A binder for this site on a monooxygenase from Alphaproteobacteria faces a mixed chemical problem. Aromatic and aliphatic side chains lie among acidic and basic ones, mostly on helices, so the binder has to cover nonpolar surface while leaving charged groups with either water or a partner.

Target sequence: MICEIVTFPAPAGANREAIVEDARHVVARWQGEKELVRKHFVWSDDRTTLKGIYFWTSRAAAEASHSEEWLQQAEKRIGTRPTIDYFDAFMIIDNAAGTVTEYPEDGADA

Starting minibinder, 93 residues: SNNFAVGIFLFLDIYYYYVSAKRLIKEARDGRDDEDRDRDKDREEAERLLRELKRLRKLAKEDGVFPEEELKELEKELKETEKELEEEIKKLK

This is the structural model for those sequences.
Amino acid sequence: MICEIVTFPAPAGANREAIVEDARHVVARWQGEKELVRKHFVWSDDRTTLKGIYFWTSRAAAEASHSEEWLQQAEKRIGTRPTIDYFDAFMIIDNAAGTVTEYPEDGADA
Amino acid sequence: SNNFAVGIFLFLDIYYYYVSAKRLIKEARDGRDDEDRDRDKDREEAERLLRELKRLRKLAKEDGVFPEEELKELEKELKETEKELEEEIKKLK
Repeated sequence: MICEIVTFPAPAGANREAIVEDARHVVARWQGEKELVRKHFVWSDDRTTLKGIYFWTSRAAAEASHSEEWLQQAEKRIGTRPTIDYFDAFMIIDNAAGTVTEYPEDGADA
Repeated sequence: SNNFAVGIFLFLDIYYYYVSAKRLIKEARDGRDDEDRDRDKDREEAERLLRELKRLRKLAKEDGVFPEEELKELEKELKETEKELEEEIKKLK
């Protein structure tokens, strides 16, 4: 399982209701990603920073969604290049579902 | 710099589809004579991207979250790309 965290500055002066409405616009696009297991939309406590926290079954799908070309367009419009950090999500505890899931090393599904 | 419009998620999603469309157009033009190319698959993907770009452009206009100047620039870029996709779809029939 791949964890990807995409970070970028939040729009100045936005209220929470406006940010949630904006996120609703893109729900269908992310629901269409077959290799995306979960996405969290998160906003820092000081309201300066937005993050997408993604859990993918494929590194290639993550990189296709957040390509170099996309990063260049994002930087042009935001004024700052988003940062992307990748993590090996080797275990997930989901207490709401009552599950503990362990994941093999990336690409080691044998 | 936080001078961009509210609607950041919608905006970034529009550019995902824009970049995807530009890549498809380039690959279609560069590989026009490639006998191994799946023309039906490429046409279907181009049609999907065209529908999504048109939908998102309409949504951006109707939602009213973008400054007028920014919306004009965005619409110009998207309409040009949509025309290019339409041309490639005709060539891929």

All structures and changes in binding described here are computed, with none measured in a laboratory. Each variant is compared with the reference, the best design so far, and its mutations are carried forward only where stated.

## Variant 1

Could you say whether leucine in place of Phe4 is favourable for binding the target?

Prediction: Neutral, neither favourable nor harmful. In a loop of the binder, Phe4 rests against target Pro11 and Ile78, whereas leucine meets target Arg77. One small patch of contact seems as good as the other.

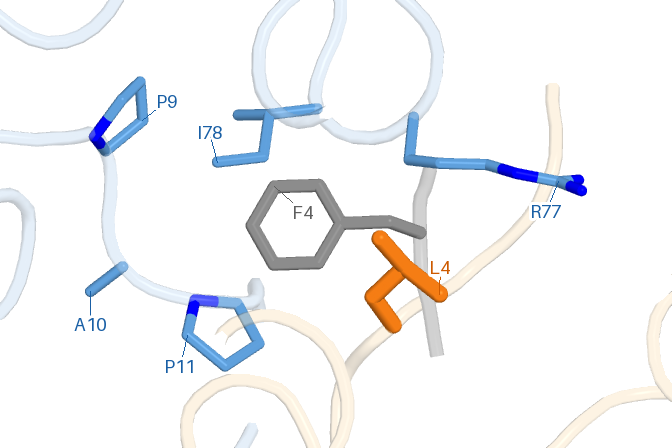
Leucine (orange) in place of Phe4 (gray), with target residues including Pro11, Arg77 and Ile78 in blue. Only one of the repeated predictions is pictured each time, with dashes for its possible hydrogen bonds; some don't hold up in repeat predictions, and the text doesn't count them.

## Variant 2

Weaker or stronger: the binder with tyrosine in place of Asp13?

Prediction: Weaker. Asp13, in the binder's first helix, touches target Val26 and forms a salt bridge with Arg29. Tyrosine touches both and adds target His25, while binder Phe4 reaches target Pro9, but the extra packing apparently cannot replace the charge pair.

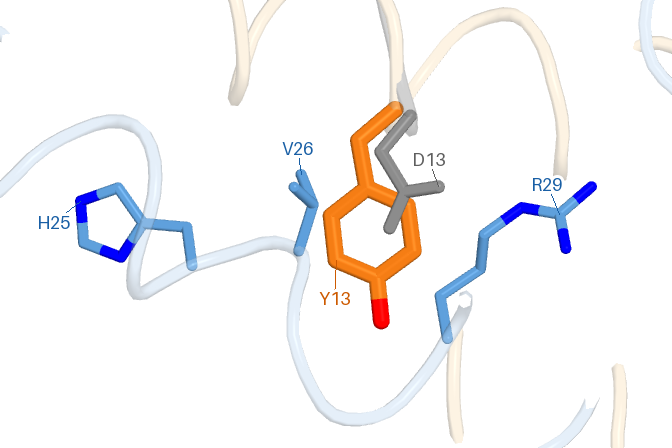
Tyrosine in place of Asp13, with target His25, Val26 and Arg29.

## Variant 3

Can leucine in place of Tyr16 be regarded as beneficial for engaging the target?

Prediction: No, it is inconsequential. This first-helix position trades target Arg29 and Ser65 for Trp30 and Trp70. Binder Asp13 loses its salt bridge but hydrogen-bonds to target Trp30, and binder Phe11 and Leu12 reach target Ile78. Gains and losses appear to cancel.

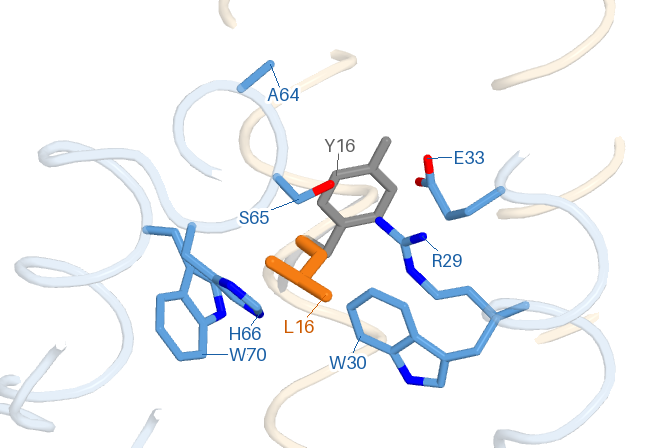
Leucine in place of Tyr16, with target Arg29, Trp30, Ser65 and Trp70.

## Variant 4

Is glycine in place of Phe4 a favourable change for binding?

Prediction: Neutral. Without a side chain, this loop position gives up target Pro11 and Ile78 and finds no lasting partner, which suggests that the ring contributes little.

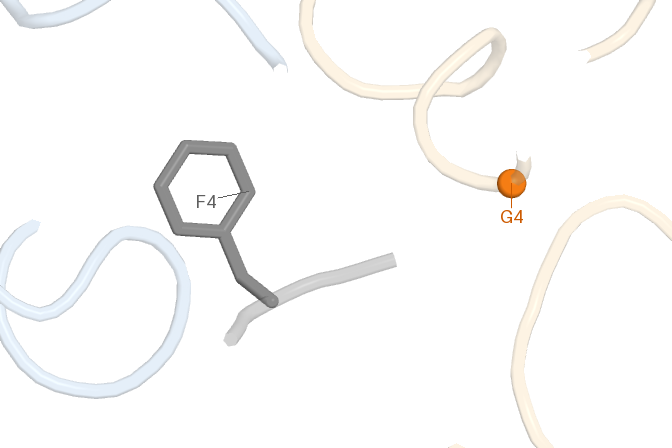
Glycine in place of Phe4, with the old binder overlaid on the new pose and no target residue near enough to draw.

## Variant 5

Weaker or stronger: the binder with isoleucine in place of Phe4?

Prediction: Neither. Isoleucine lies against target Gly13 instead of Pro11 and Ile78. The binder's loop seems able to settle in several ways at similar cost.

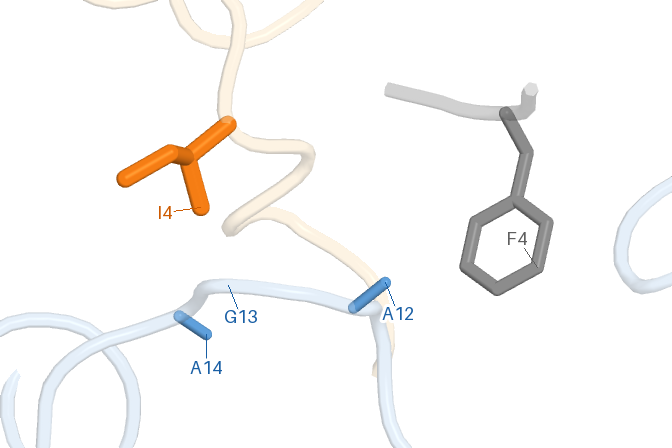
Isoleucine in place of Phe4, with the old binder overlaid on the new pose beside target Ala12, Gly13 and Ala14.

## Variant 6

Does phenylalanine in place of Val19 benefit engagement of the target?

Prediction: No, it makes little difference. Val19, in the first helix, touches target Glu69, and the larger ring adds Trp70 and Gln73. Binder Phe66 replaces Tyr15 against target Arg77, but binder Arg23 loses its salt bridge to target Glu69, perhaps offsetting the added packing.

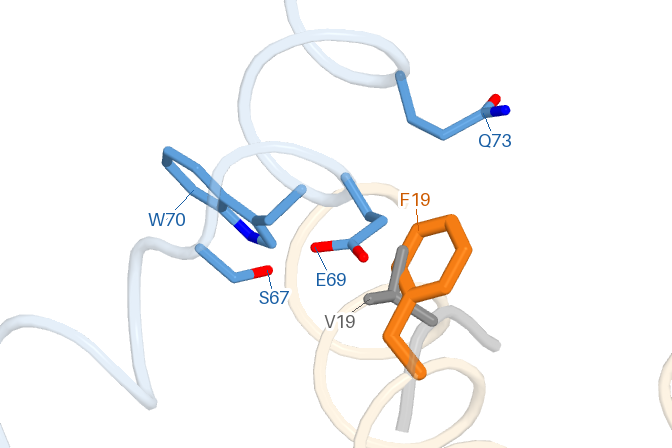
Phenylalanine in place of Val19, with target Glu69, Trp70 and Gln73.

## Variant 7

Could you say whether tyrosine in place of Phe9 favours binding?

Prediction: It neither helps nor harms. Phe9, in the first helix, nestles among target Phe8, Asp22, Ala23, Val26, Phe41 and Leu50. Tyrosine keeps all but Leu50, along with the backbone hydrogen bond to Asp22, so this largely nonpolar pocket appears to tolerate a hydroxyl.

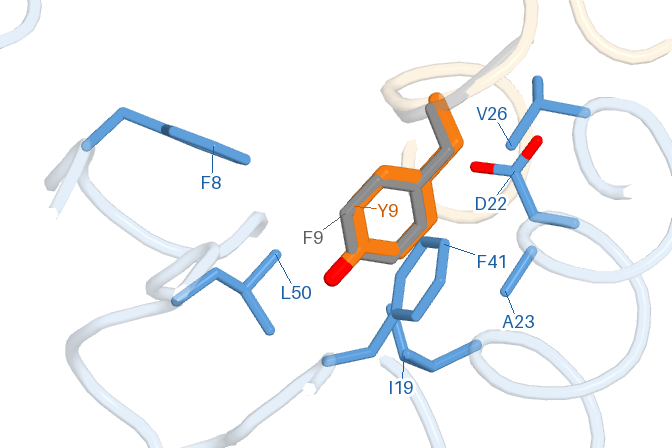
Tyrosine in place of Phe9, with target Phe8, Asp22, Val26, Phe41 and Leu50.

## Variant 8

Weaker or stronger: the binder with aspartate in place of Tyr16?

Prediction: Weaker. Packing against target Arg29 and Ser65 gives way to a salt bridge with Arg29, and binder Phe66 takes over from Tyr15 at target Arg77. The charge pair probably does not repay the loss of the ring and the cost of drawing a carboxylate out of water.

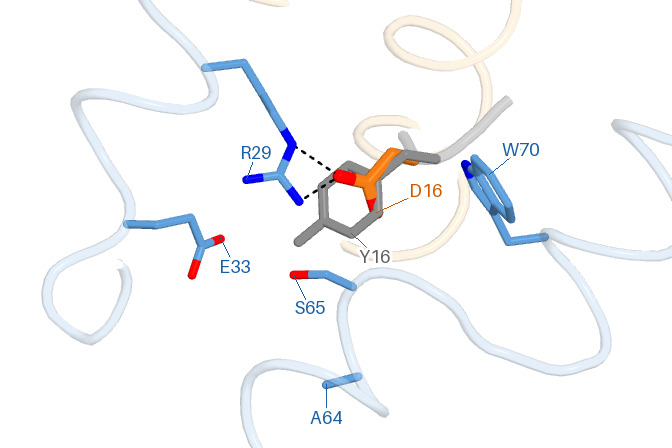
Aspartate in place of Tyr16, with target Arg29, Glu33 and Ser65.

## Variant 9

Can aspartate in place of Leu12, together with leucine in place of Asp63, be regarded as beneficial?

Prediction: No, the pair is detrimental. In the first helix, position 12 keeps its packing and backbone hydrogen bond with target Trp70 but loses Phe8 and Ala74. In the second, Leu63 touches target His25 without the former hydrogen bond, and binder Leu59 leaves that histidine. A charge in nonpolar surroundings at position 12 is a plausible cause, though neither mutation is tested alone.

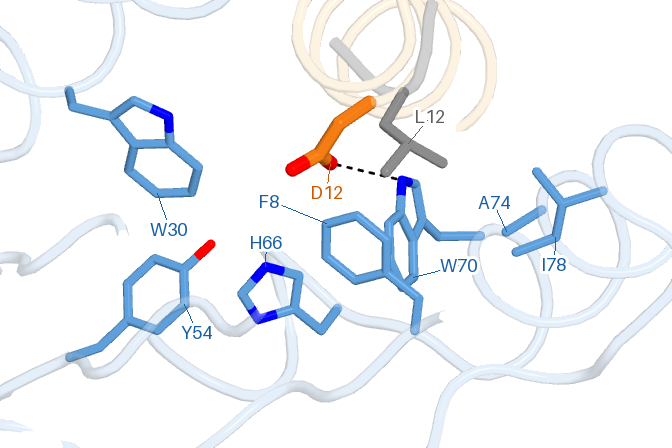
Aspartate in place of Leu12, with target Phe8, Trp70 and Ala74.

## Variant 10

Are leucine in place of Asn2 and phenylalanine in place of Glu70 together favourable for binding?

Prediction: Neutral. These binder positions, in a loop and the third helix respectively, have no stable target contact before or after. Binder Phe11 gains contact with target Ile78, to no evident effect.

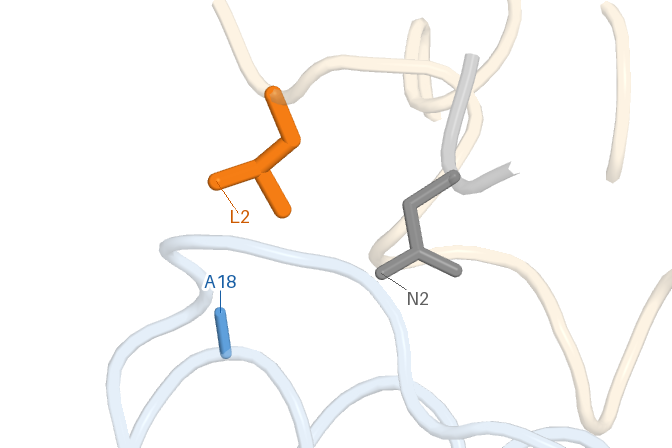
Leucine in place of Asn2, with the old binder overlaid on the new pose beside target Ala18.

## Variant 11

Weaker or stronger: the binder with glutamate in place of Tyr16?

Prediction: Weaker. Tyrosine lies against target Arg29 and Ser65, but the variant cannot be placed reliably, so its contacts offer no explanation. The outcome does echo that of aspartate here.

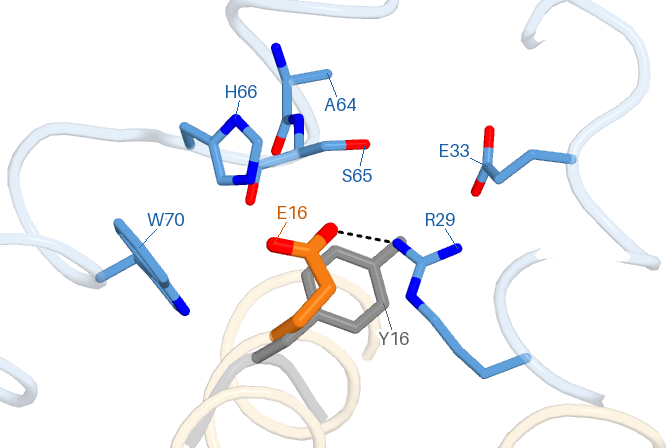
Glutamate in place of Tyr16, with target Arg29, Glu33 and Ser65.

## Variant 12

Do leucine in place of Phe9 and glutamine in place of Leu10 together benefit engagement?

Prediction: No, they are detrimental. Both first-helix positions keep their backbone hydrogen bonds to target Asp22, and Gln10 adds another bond to it while staying against target His25. Leu9, however, falls short of target Val26 and Leu50. An underfilled pocket may be responsible, but the two effects cannot be separated.

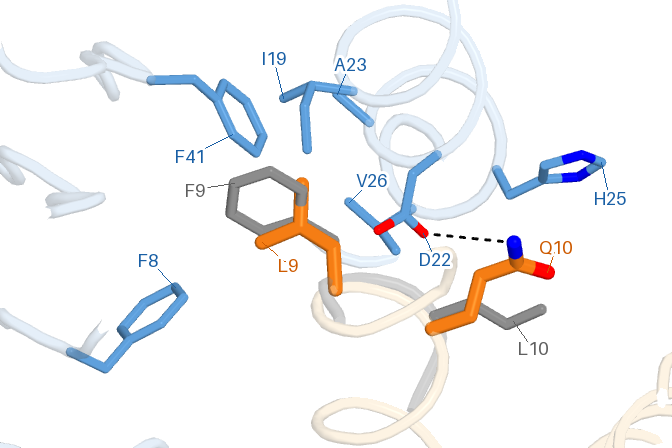
Leucine in place of Phe9 and glutamine in place of Leu10, with target Asp22, His25, Val26 and Phe41.

## Variant 13

Could you say whether arginine in place of Phe11 is favourable for binding?

Prediction: Yes, favourable, and this variant becomes the reference. Phe11, in the first helix, only grazes target Arg77, whereas arginine hydrogen-bonds to that residue's backbone. Binder Tyr15, Tyr18 and Val19 also gain contact with target Ala74, Gln73 and Trp70, respectively. A flexible polar side chain may let the whole helix sit more closely.

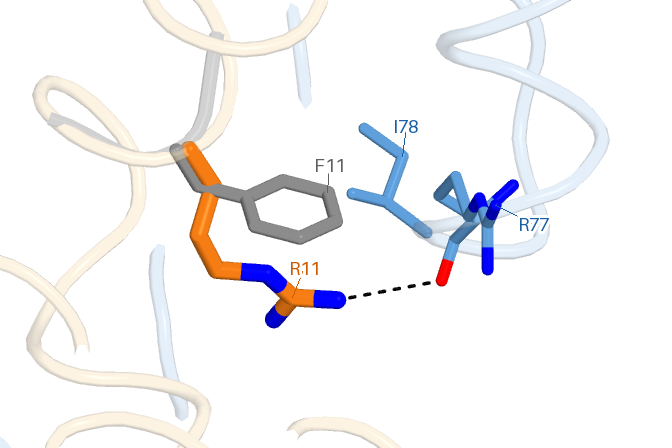
Arginine in place of Phe11, with target Arg77 and Ile78.

## Variant 14

Weaker or stronger: the binder with glutamine in place of Glu73?

Prediction: Neither. Glu73, in the binder's third helix, just brushes target Arg77, and glutamine holds no contact. Binder Arg11 loses its hydrogen bond to the target backbone without penalty, suggesting that this bond alone does not explain arginine's advantage.

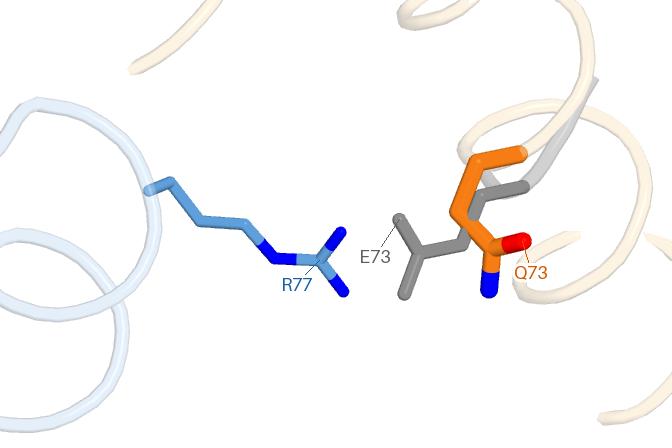
Glutamine in place of binder Glu73, with target Arg77.

## Variant 15

Can leucine in place of Phe4, together with valine in place of Asp63, be regarded as beneficial?

Prediction: Yes, it is beneficial, and both mutations join Arg11 in the reference. Loop position 4 now has no lasting target contact with either side chain. Position 63 swaps a hydrogen bond to target His25 for packing against it, while target Arg77 loses its hydrogen bond from binder Arg11 and its salt bridge with binder Glu77. Since Leu4 is neutral in variant 1, valine's nonpolar contact is the likelier cause, though it is not tested alone.

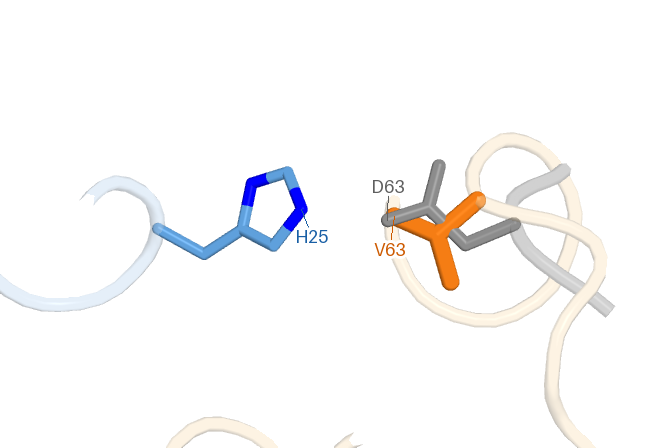
Valine in place of Asp63, with target His25.

## Variant 16

Is arginine in place of Tyr18 a favourable change for binding?

Prediction: No, unfavourable. Tyr18, in the first helix, leans on target Gln73, which arginine hardly reaches. Binder Val19 also loses target Trp70 and Gln73. That lost packing seems to outweigh the restored salt bridge between binder Glu77 and target Arg77.

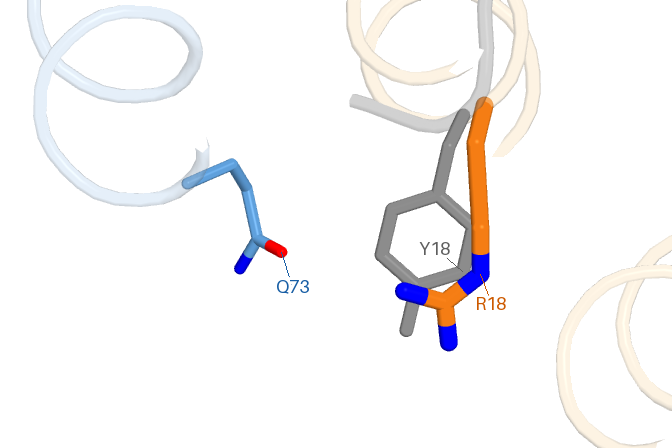
Arginine in place of Tyr18, with target Gln73.

## Variant 17

Weaker or stronger: the binder with serine in place of Tyr16?

Prediction: Much weaker. Serine hydrogen-bonds to target Arg29 but gives up the ring's packing against Arg29 and Ser65. Binder Val6 gains target Ala14 and Ile19, and binder Leu12 replaces Tyr15 at target Ala74. With leucine tolerated and both acids disfavoured, position 16 appears to need nonpolar bulk.

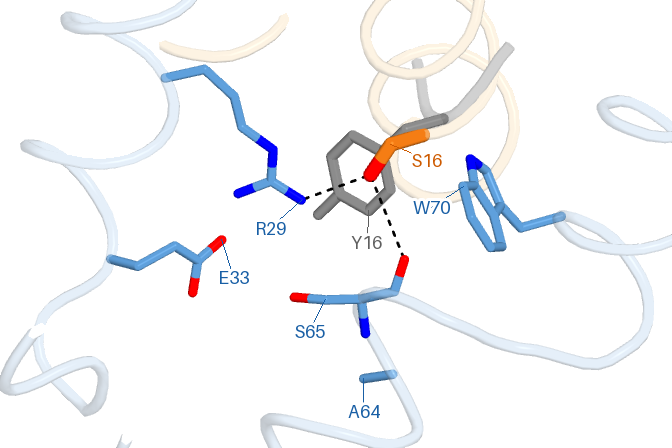
Serine in place of Tyr16, with target Arg29, Ser65 and Trp70.

## Variant 18

In the current reference, does phenylalanine in place of Val19 benefit engagement?

Prediction: No, it is strongly detrimental. Valine already touches target Glu69, Trp70 and Gln73, so the ring adds no partner, and binder Tyr18 loses target Gln73. Crowding is possible, but the contacts hardly explain so large a drop. The same mutation is neutral in variant 6, so its effect depends on the surrounding design.

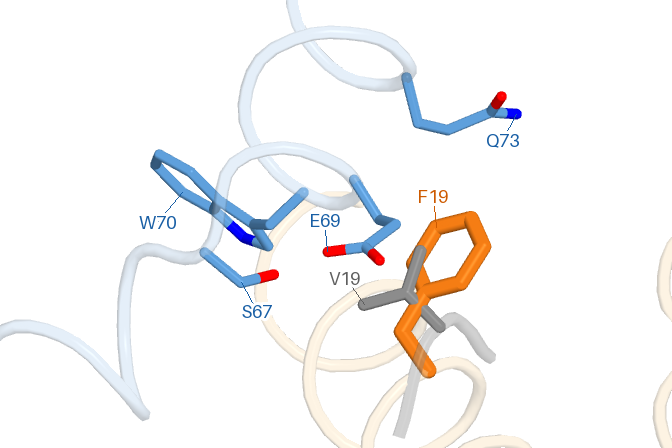
Phenylalanine in place of Val19, with target Ser67, Glu69, Trp70 and Gln73.

## Variant 19

Could you say whether alanine in place of Tyr15 is favourable for binding?

Prediction: Yes, favourable, and the mutation is kept. Tyr15, in the first helix, touches target Gln73, Ala74 and Arg77, and alanine retains only Gln73. Binder Arg11 now lies along target Arg77 and Ile78, and binder Leu12 reaches target Ala74. Removing the ring may make room for these neighbours, outweighing binder Val19's loss of target Trp70 and binder Glu73's loss of a salt bridge to target Arg77.

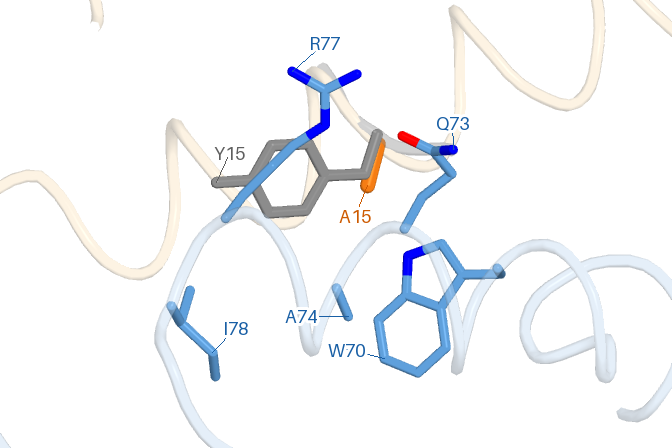
Alanine in place of Tyr15, with target Gln73, Ala74, Arg77 and Ile78.

## The final design and the target's preferences

The best design overall is variant 19, which carries Leu4, Arg11, Ala15 and Val63. It is predicted to bind far better than the start, and its interface is modelled with confidence.

Final sequence: SNNLAVGIFLRLDIAYYYVSAKRLIKEARDGRDDEDRDRDKDREEAERLLRELKRLRKLAKEVGVFPEEELKELEKELKETEKELEEEIKKLK

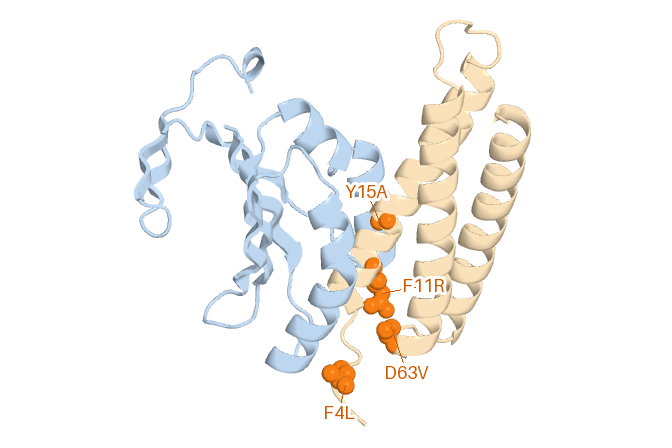
The final complex, with the target pale blue, the binder pale orange and the side chains that differ from the start as orange spheres.

The predictions favour an interface carried by the binder's first helix. Binder Ile8, Phe9 and Leu12 gather around target Phe8, while backbone hydrogen bonds tie the helix to target Asp22 and Trp70. An aromatic ring at position 9 and a nonpolar residue at 12 look safest, although the evidence against alternatives comes from paired mutations.

Along the same helix, the predictions favour arginine at 11, aspartate at 13 to pair with target Arg29, a small residue at 15, tyrosine or leucine at 16, tyrosine at 18 against target Gln73, and compact valine at 19. In the second helix, valine at 63 probably suits target His25. Binder positions 2, 4, 70 and 73 appear indifferent to the mutations tried.

The choices predicted to be worth avoiding are acidic or small polar residues at binder position 16, tyrosine at 13, arginine at 18, and large rings at 15 or 19. On this surface, a new salt bridge or hydrogen bond is no assurance of better computed binding when it comes at the expense of packing.